Side-chain swaps in a nanobody against a Photorhabdus cytoplasmic protein

Our target is a cytoplasmic protein from Photorhabdus, or possibly one domain of it. The site we are looking at combines a largely nonpolar helical surface with neighbouring loops and a short stretch of strand.

Here is the target: MRVISRTPFIEAQKRFPNERDAIQGVYLLLKSLNVKTPLELKQYFPSLDRFKYRARWWCIDIGGNNVRLLAFIEFSMGHCYIKHILSHTEYDKLTDYYRRNRA

And here is the starting nanobody: EVQLVESGGGLVQPGGSLRLSCAASGRTSRILSMAWYRQAPGKGRELVAGIAIYVRPDYADSVKGRFTISRDNAKNTLYLQMNSLRPEDTAVYYCAASRAFFPGNFRGMEELVNYWGQGTLVTVSS

Folding the sequences together gives this model.
């Protein structure tokens, strides 16, 4: 997939050093995949789930439950726009914000 | 499809070493994660060690420092080097492969294993 961009992954590796290898692995696998549907992507990333409060936003767990990746994914084009790479606690706060501020 | 064939099991004294091999054949390019599981008599199957593309291996606490998982991509072979063997390591050891990616830990992999080997018996006894 075309992953836009690498910068959030580099920043997250600095913030979450215990998860560095896992964060890099997710970037490399997303970049290498040629998938056209959420079901195909879920076969590679079993934790893939919709983000309830924004259309076409998806989340993936990294390092078990410690880090979460949130992205906008355009499957028809194979484009993945990285929105956030957060701790579980930060993700919960962000989810509360989007629930109150639905687009 | 993918076939997995384990070898290297046997009888060994406590403190001894064994090296298990798992030869993978068929359409192995879709395999992203591999692991060794073991099942002792009368017990459930448990994860021993896991390895995935791009990430370092992970181990069960009971084997850390004694066992080493590795993969030879050129031979499509998974290894388990078992050192300082103990009687409680006695089990049937299974090779497992999955098309799913497990970044950071291998919890939940057993339910997503696509291919199992037939197992190889390791007996650690005086």
């Amino acid at each position: 997939m075309r992953v836009i961009s690498r910068t959030p992954f580099i920043e997250a590796q600095k913030r979450f050093p215990n998860e560095r290898d896992a964060i890099q692995g997710v970037y490399l696998l997303l970049k290498s995949l040629n998938v056209k549907t959420p079901l195909e992507l879920k076969q590679y990333f079993p934790s893939l789930d919709r983000f309830k409060y924004r259309a076409r936003w998806w989340c993936i767990d990294i390092g078990g439950n410690n880090v979460r990746l949130l992205a906008f994914i355009e499957f028809s084009m194979g484009h993945c726009y990285i929105k956030h790479i957060l701790s579980h606690t930060e993700y919960d706060k962000l989810t509360d914000y989007y629930r109150r501020n639905r687009a | 499809e993918v076939q997995l064939v384990e070898s290297g099991g046997g009888l060994v004294q406590p403190g001894g070493s064994l090296r298990l091999s798992c030869a993978a054949s068929g359409r192995t390019s879709r395999i992203l994660s591999m692991a060794w599981y073991r099942q002792a008599p009368g017990k459930g199957r448990e994860l021993v060690a896991g390895i995935a593309i791009y990430v370092r291996p992970d181990y069960a606490d009971s084997v850390k420092g004694r066992f080493t998982i590795s993969r030879d991509n050129a031979k499509n072979t998974l290894y388990l080097q078992m050192n300082s063997l103990r009687p409680e390591d006695t089990a049937v050891y299974y090779c497992a492969a999955s098309r799913a990616f497990f970044p950071g830990n291998f919890r939940g992999m057993e339910e997503l294993v696509n291919y199992w080997g037939q197992g190889t018996l390791v007996t650690v006894s005086s």

All the structures and binding effects that follow come from computation rather than measurement. Numbering runs sequentially along each chain, with no antibody scheme. I always label target residues as such, so the others belong to the nanobody.

At the start, CDR1 puts R30 and L32 against target Y44. In CDR2, Y54 lies on a helix and R56 forms a salt bridge with target D21. In CDR3, F101 and P103 cover nonpolar side chains, while their backbones hydrogen-bond to those of target Y44 and G63, respectively. We compare each variant with the parent sequence, meaning the best design so far.

1. For the P103I variant, the interface is predicted to bind worse. The parent's proline rests on target A22 and V26 and makes the backbone hydrogen bond to target G63. With isoleucine, the nanobody cannot be placed reliably. Isoleucine is nonpolar too, so what goes missing may be the ring that restrains the loop.

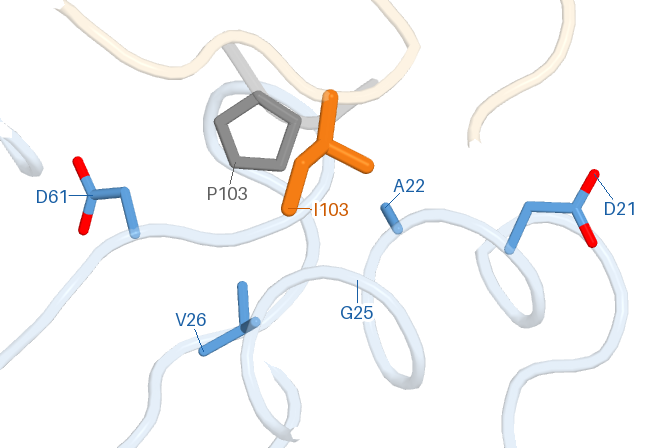
P103I is laid onto the parent's pose near target A22, V26 and D61, with the old side chain gray, the new one orange and target residues blue. Each close-up shows one of several predicted models, with close polar atoms joined by dashes; some don't hold up in repeat predictions, and the text doesn't count them.

2. In the Y54H variant, modelled recognition of the target is poorer than in the parent sequence. Tyrosine spreads over target G25, L28 and L29, whereas the histidine variant has no dependable docking position. A smaller, more polar ring probably covers these leucines less well.

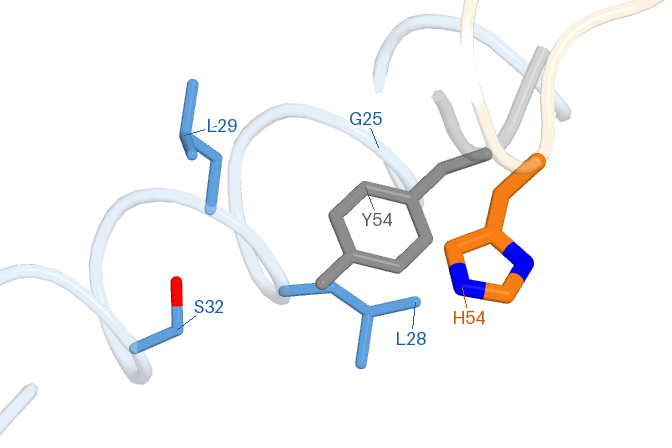
Y54H is overlaid on the parent's pose beside target G25, L28, L29 and S32.

3. Predicted affinity for the L112Y variant goes up. Both residues at this CDR3 position lean on target P46, but with tyrosine present, F102 meets that proline as well. Aromatic faces pair well with proline rings, which may account for the gain. We carry L112Y forward.

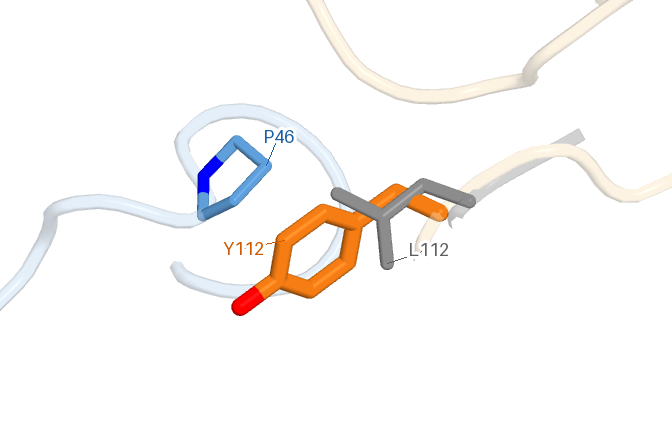
L112Y is shown next to target P46.

4. For the P103R+N105L variant, the computed interface binds far worse. In the parent, N105 lies against target G64, beside the backbone bond from P103, and the variant gives no trustworthy arrangement to compare. Arginine seems ill suited to the proline's nonpolar site, although we cannot separate the two swaps.

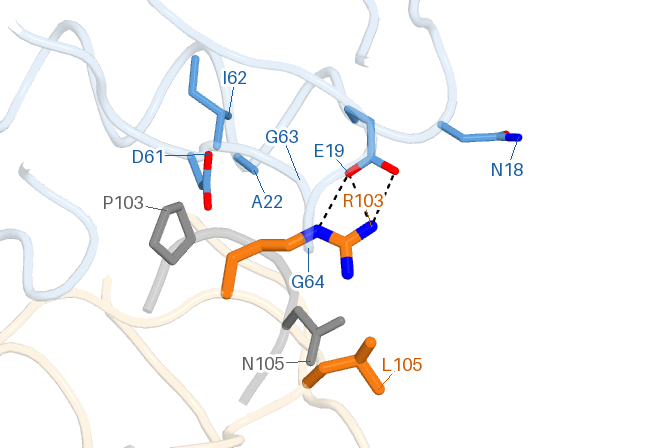
P103R+N105L appears with target E19, A22 and D61 through G64.

5. In the R99N variant, predicted recognition is about equal to that of the parent sequence. Arginine and asparagine both just graze target Q43 and Y44, so this CDR3 position seems to have little direct contact to lose. We keep the parent.

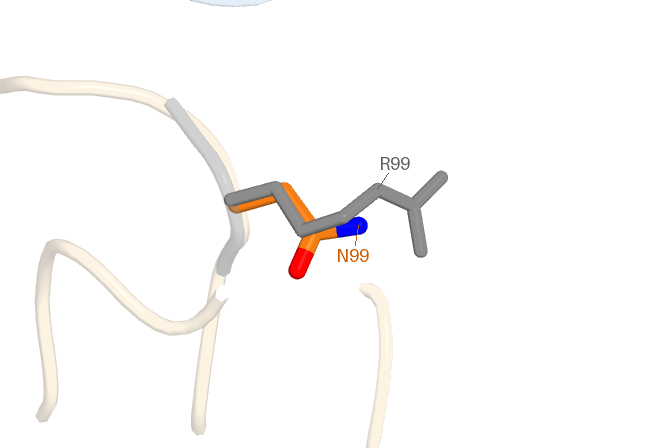
R99N is shown with no target residue near enough to draw.

6. Predicted affinity for the R56H variant stays about the same. Arginine lies against target D21 and forms a salt bridge, while histidine keeps the contact and offers a hydrogen bond. Apparently either polar partner suits this carboxylate. R56 stays.

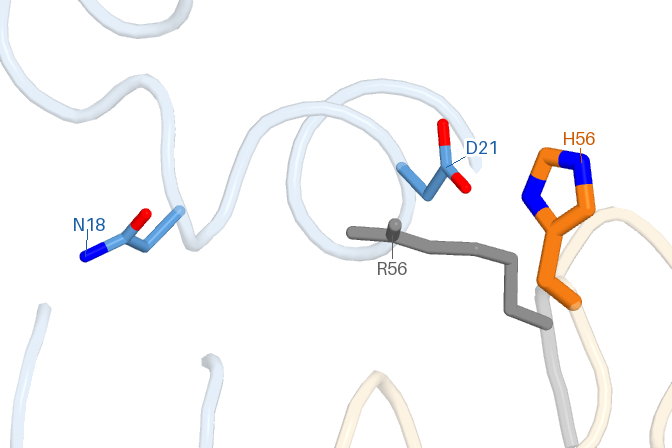
R56H is shown beside target N18 and D21.

7. For the P103W variant, the interface is expected to bind far worse. The proline's defined seat on target A22 and V26 gives way to an uncertain placement of the nanobody. Tryptophan is probably too bulky here and, like isoleucine, cannot restrain the backbone as proline does.

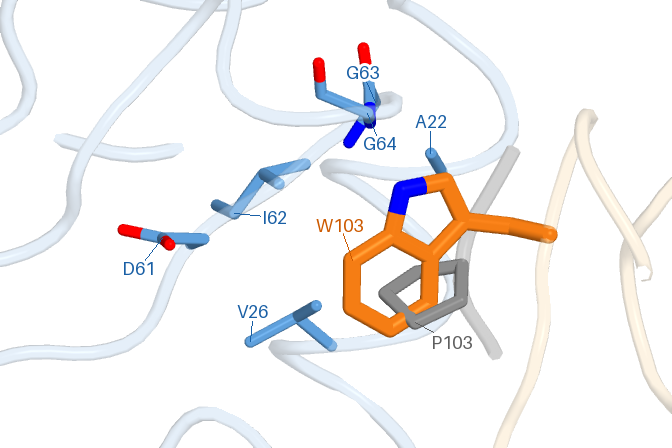
P103W appears among target A22, V26 and D61 through G64.

8. In the V55L variant, modelled recognition is greatly improved over the parent sequence. This CDR2 valine sits against target A22, yet leucine only brushes target D21, A22 and G25, so the contacts do not explain the gain. Perhaps leucine, which branches farther from the backbone, lets the loop settle more comfortably. V55L joins the parent.

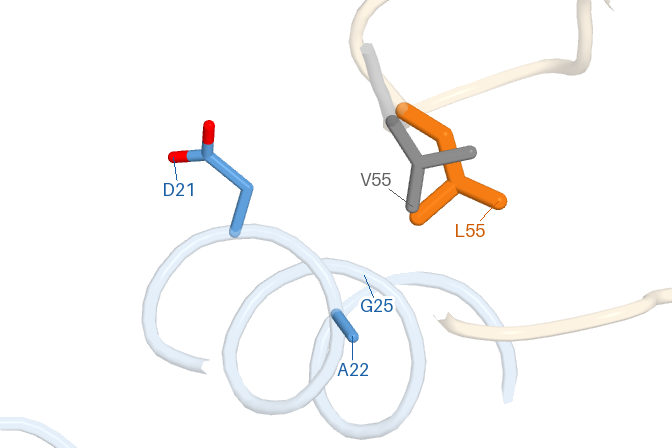
V55L is shown with target D21, A22 and G25.

9. Predicted affinity for the A100D variant goes down sharply. Alanine, in CDR3, tucks its methyl group against target P46, and with aspartate no convincing complex emerges. A likely reason is the cost of stripping water from a charge beside a proline ring that offers it no partner.

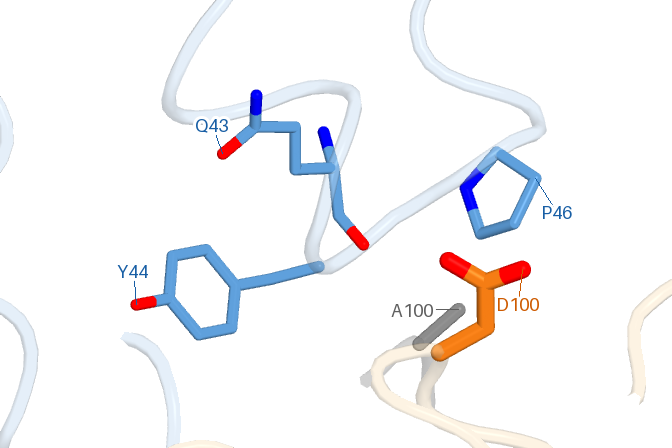
A100D appears near target Q43, Y44 and P46.

10. For the Y54V+P103V variant, the modelled interface binds far worse. In the current parent, Y54 covers target L28 and L29, while P103 meets target A22, V26 and I62 and bonds to target G63. The variant's contacts are too uncertain to read. Losing either ring could hurt, and we cannot apportion the damage.

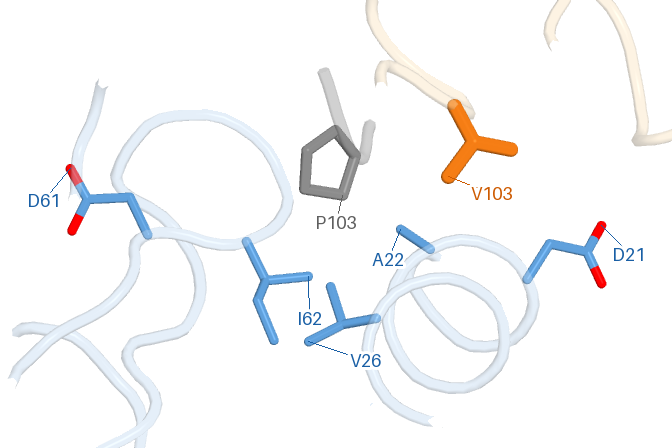
P103V is laid onto the parent's pose near target A22, V26 and I62.

11. In the Y54N variant, computed recognition is far poorer than in the parent sequence. Without the tyrosine on target L28 and L29, the nanobody finds no well-defined position. Asparagine is small and polar, so this result, together with the histidine one, suggests that the patch needs a broad, mostly nonpolar face.

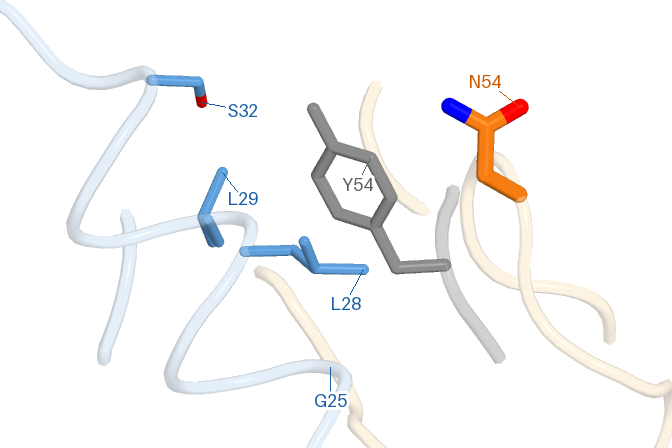
Y54N is overlaid on the parent's pose alongside target G25, L28, L29 and S32.

12. Predicted affinity for the L55S variant drops steeply. Leucine's light touch on target D21, A22 and G25 disappears, and serine makes no lasting contact, although N105 gains one with target G63. With leucine ahead of both valine and serine, a larger nonpolar side chain seems to matter more than its sparse contacts imply.

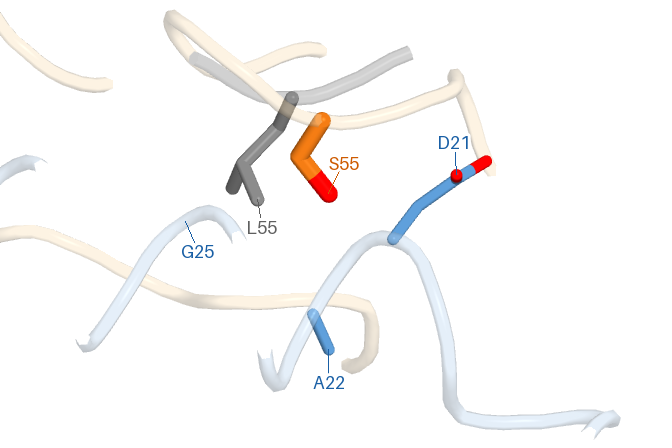
L55S is shown with target D21, A22 and G25.

13. For the R99Y variant, the interface is predicted to bind much as before. Tyrosine skims target Q43 and Y44 just as arginine does, so the ring apparently finds nothing extra to hold. The parent is unchanged.

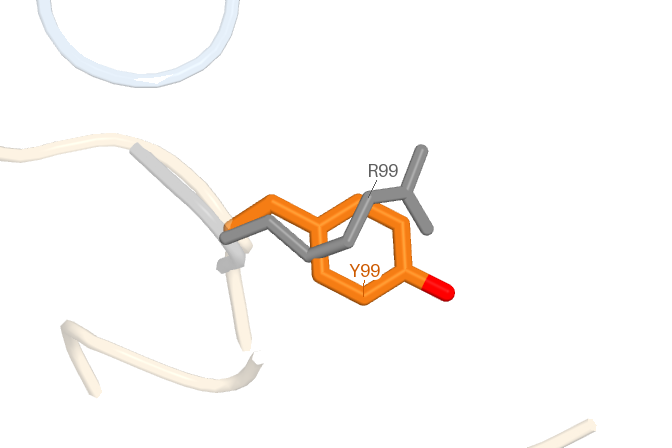
R99Y appears with no target residue within drawing distance.

14. In the R30K+G104P variant, modelled recognition is much poorer than in the parent sequence. Lysine loses the faint contact that R30 has with target Q43 and Y44. In CDR3, glycine lightly touches target E19, A22, G63 and G64, whereas proline presses on target G63. Meanwhile P103 loses its backbone hydrogen bond and N105 leaves target G64. I suspect that the new proline distorts the turn, but neither swap is tested alone.

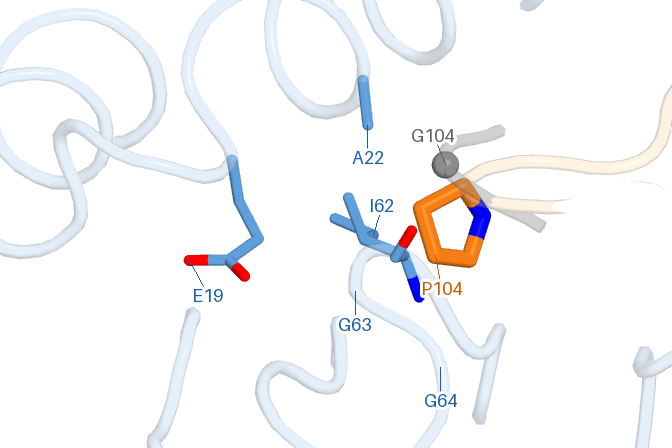
G104P is shown near target E19, A22, I62, G63 and G64.

15. Predicted affinity for the F102W variant falls a long way. Either ring reaches target P46, but other contacts shift. R56 no longer lies snugly on target D21, P103 leaves target A22 and N105 leaves target G64, while L55 gains firmer contact with target D21. The larger ring plausibly nudges the whole interface out of register.

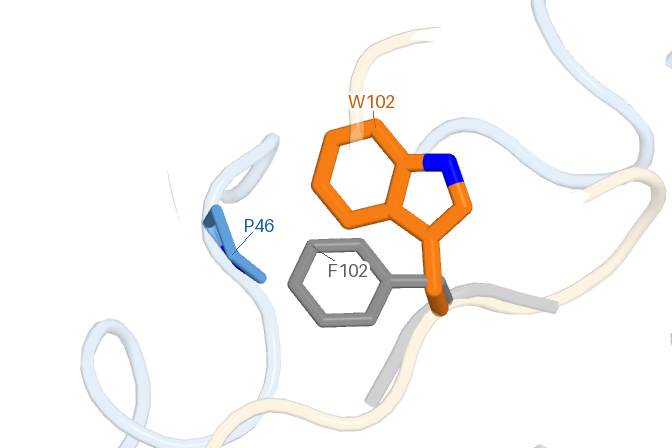
F102W appears beside target P46.

16. For the R99V variant, the computed interface binds better. Valine, like arginine, hardly reaches target Q43 and Y44, so the contacts offer no explanation. Nor does losing the charge seem sufficient, since asparagine and tyrosine change little. Valine's branched shape may instead steady the base of CDR3. We carry R99V forward.

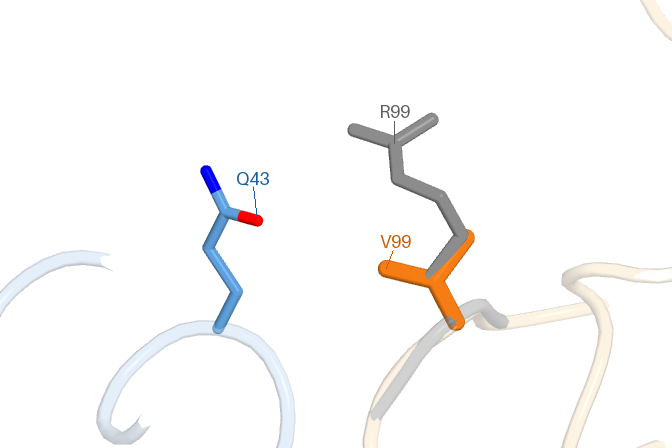
R99V is shown near target Q43.

17. In the Y112R variant, predicted recognition is poorer than in the parent sequence. Arginine still lies against target P46, so contact alone does not explain the loss. Tyrosine outperforms both leucine and arginine, which suggests that a flat aromatic face is the better match for this proline.

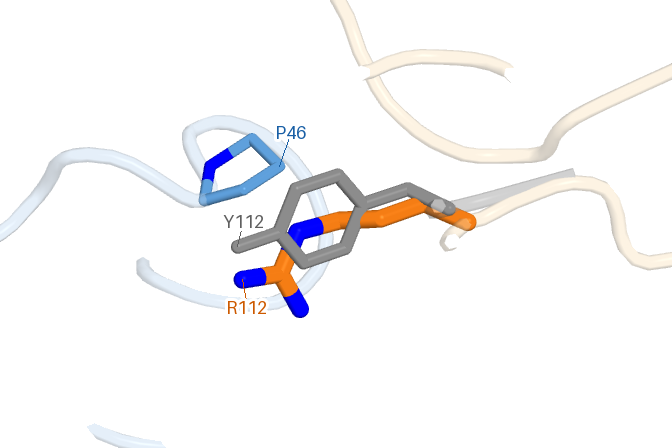
Y112R appears next to target P46.

18. Predicted affinity for the E110R+E111R variant goes up. Neither CDR3 position holds a persistent contact with the target, before or after. Turning two negative charges positive could alter longer-range electrostatics or the loop's shape, but that is conjecture, and the credit belongs to the pair. Both swaps enter the parent.

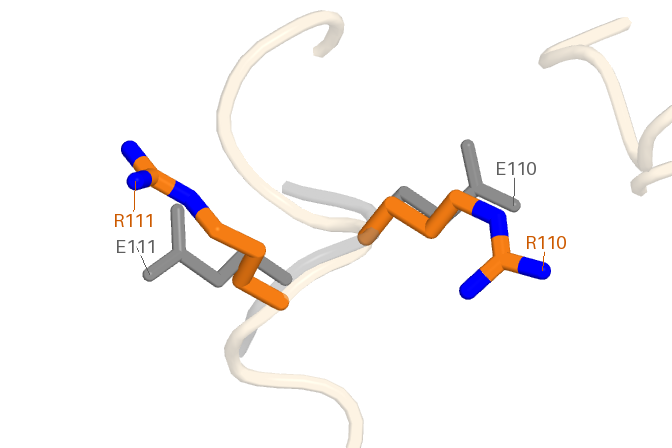
E110R+E111R is shown with no target residue close enough to include.

19. For the F101W+Y112R variant, the interface is expected to bind far worse. Tryptophan keeps phenylalanine's contacts with target G25, V26, L29 and F45 and the backbone bond to target Y44, and it adds target A22. Arginine stays on target P46. Elsewhere, Y54 gains target G25 and L55 gains target D21, but close contact is lost between R56 and target D21, F102 and target P46, and P103 and target A22. Y112R alone costs less in the previous parent, so crowding by tryptophan may add to the harm.

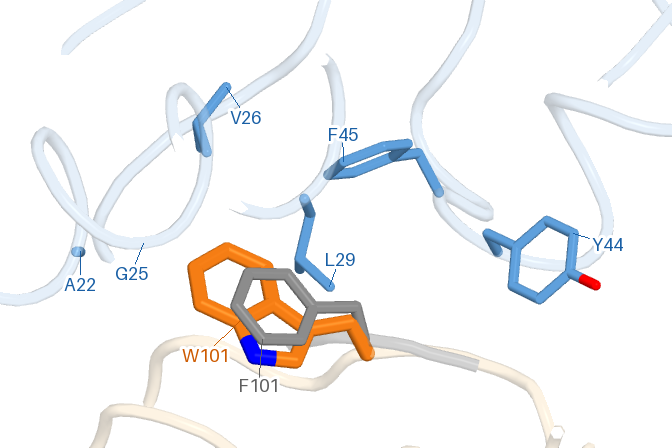
F101W appears among target A22, G25, V26, L29, Y44 and F45.

The best design overall is V55L+R99V+E110R+E111R+L112Y. It is predicted to bind far better than the start, and its interface is modelled with confidence.

Here is its sequence: EVQLVESGGGLVQPGGSLRLSCAASGRTSRILSMAWYRQAPGKGRELVAGIAIYLRPDYADSVKGRFTISRDNAKNTLYLQMNSLRPEDTAVYYCAASVAFFPGNFRGMRRYVNYWGQGTLVTVSS

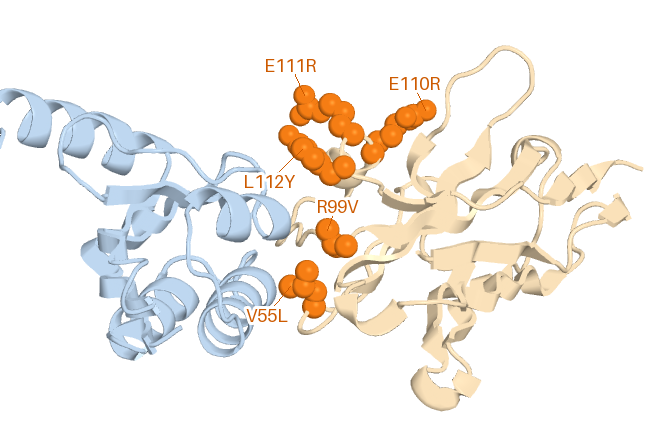
The whole final complex shows the target in pale blue, the nanobody in pale orange and the side chains that differ from the start as orange spheres.

So what does this target want from a binder? The predictions favor a closely fitted nonpolar core. F101 covers target G25, V26, L29 and F45, and P103 meets target A22, V26 and I62, with backbone hydrogen bonds tying them to target Y44 and G63. Alongside, L32 touches target L29 and Y44, and the broad ring of Y54 covers target L28 and L29. Around target P46, the preferred arrangement is a small A100 with aromatic F102 and Y112. Target D21 accepts either arginine or histidine at binder position 56.

Where direct contact is slight or absent, the predictions favor L55, V99 and the pair R110 and R111, for less certain reasons. They argue against replacing P103, putting smaller or more polar residues at 54 or 55, placing a charge at 100 or 112, and enlarging F102 to tryptophan. On the weaker evidence of combined swaps, they also favor leaving F101 and the turn at G104 and N105 as they are.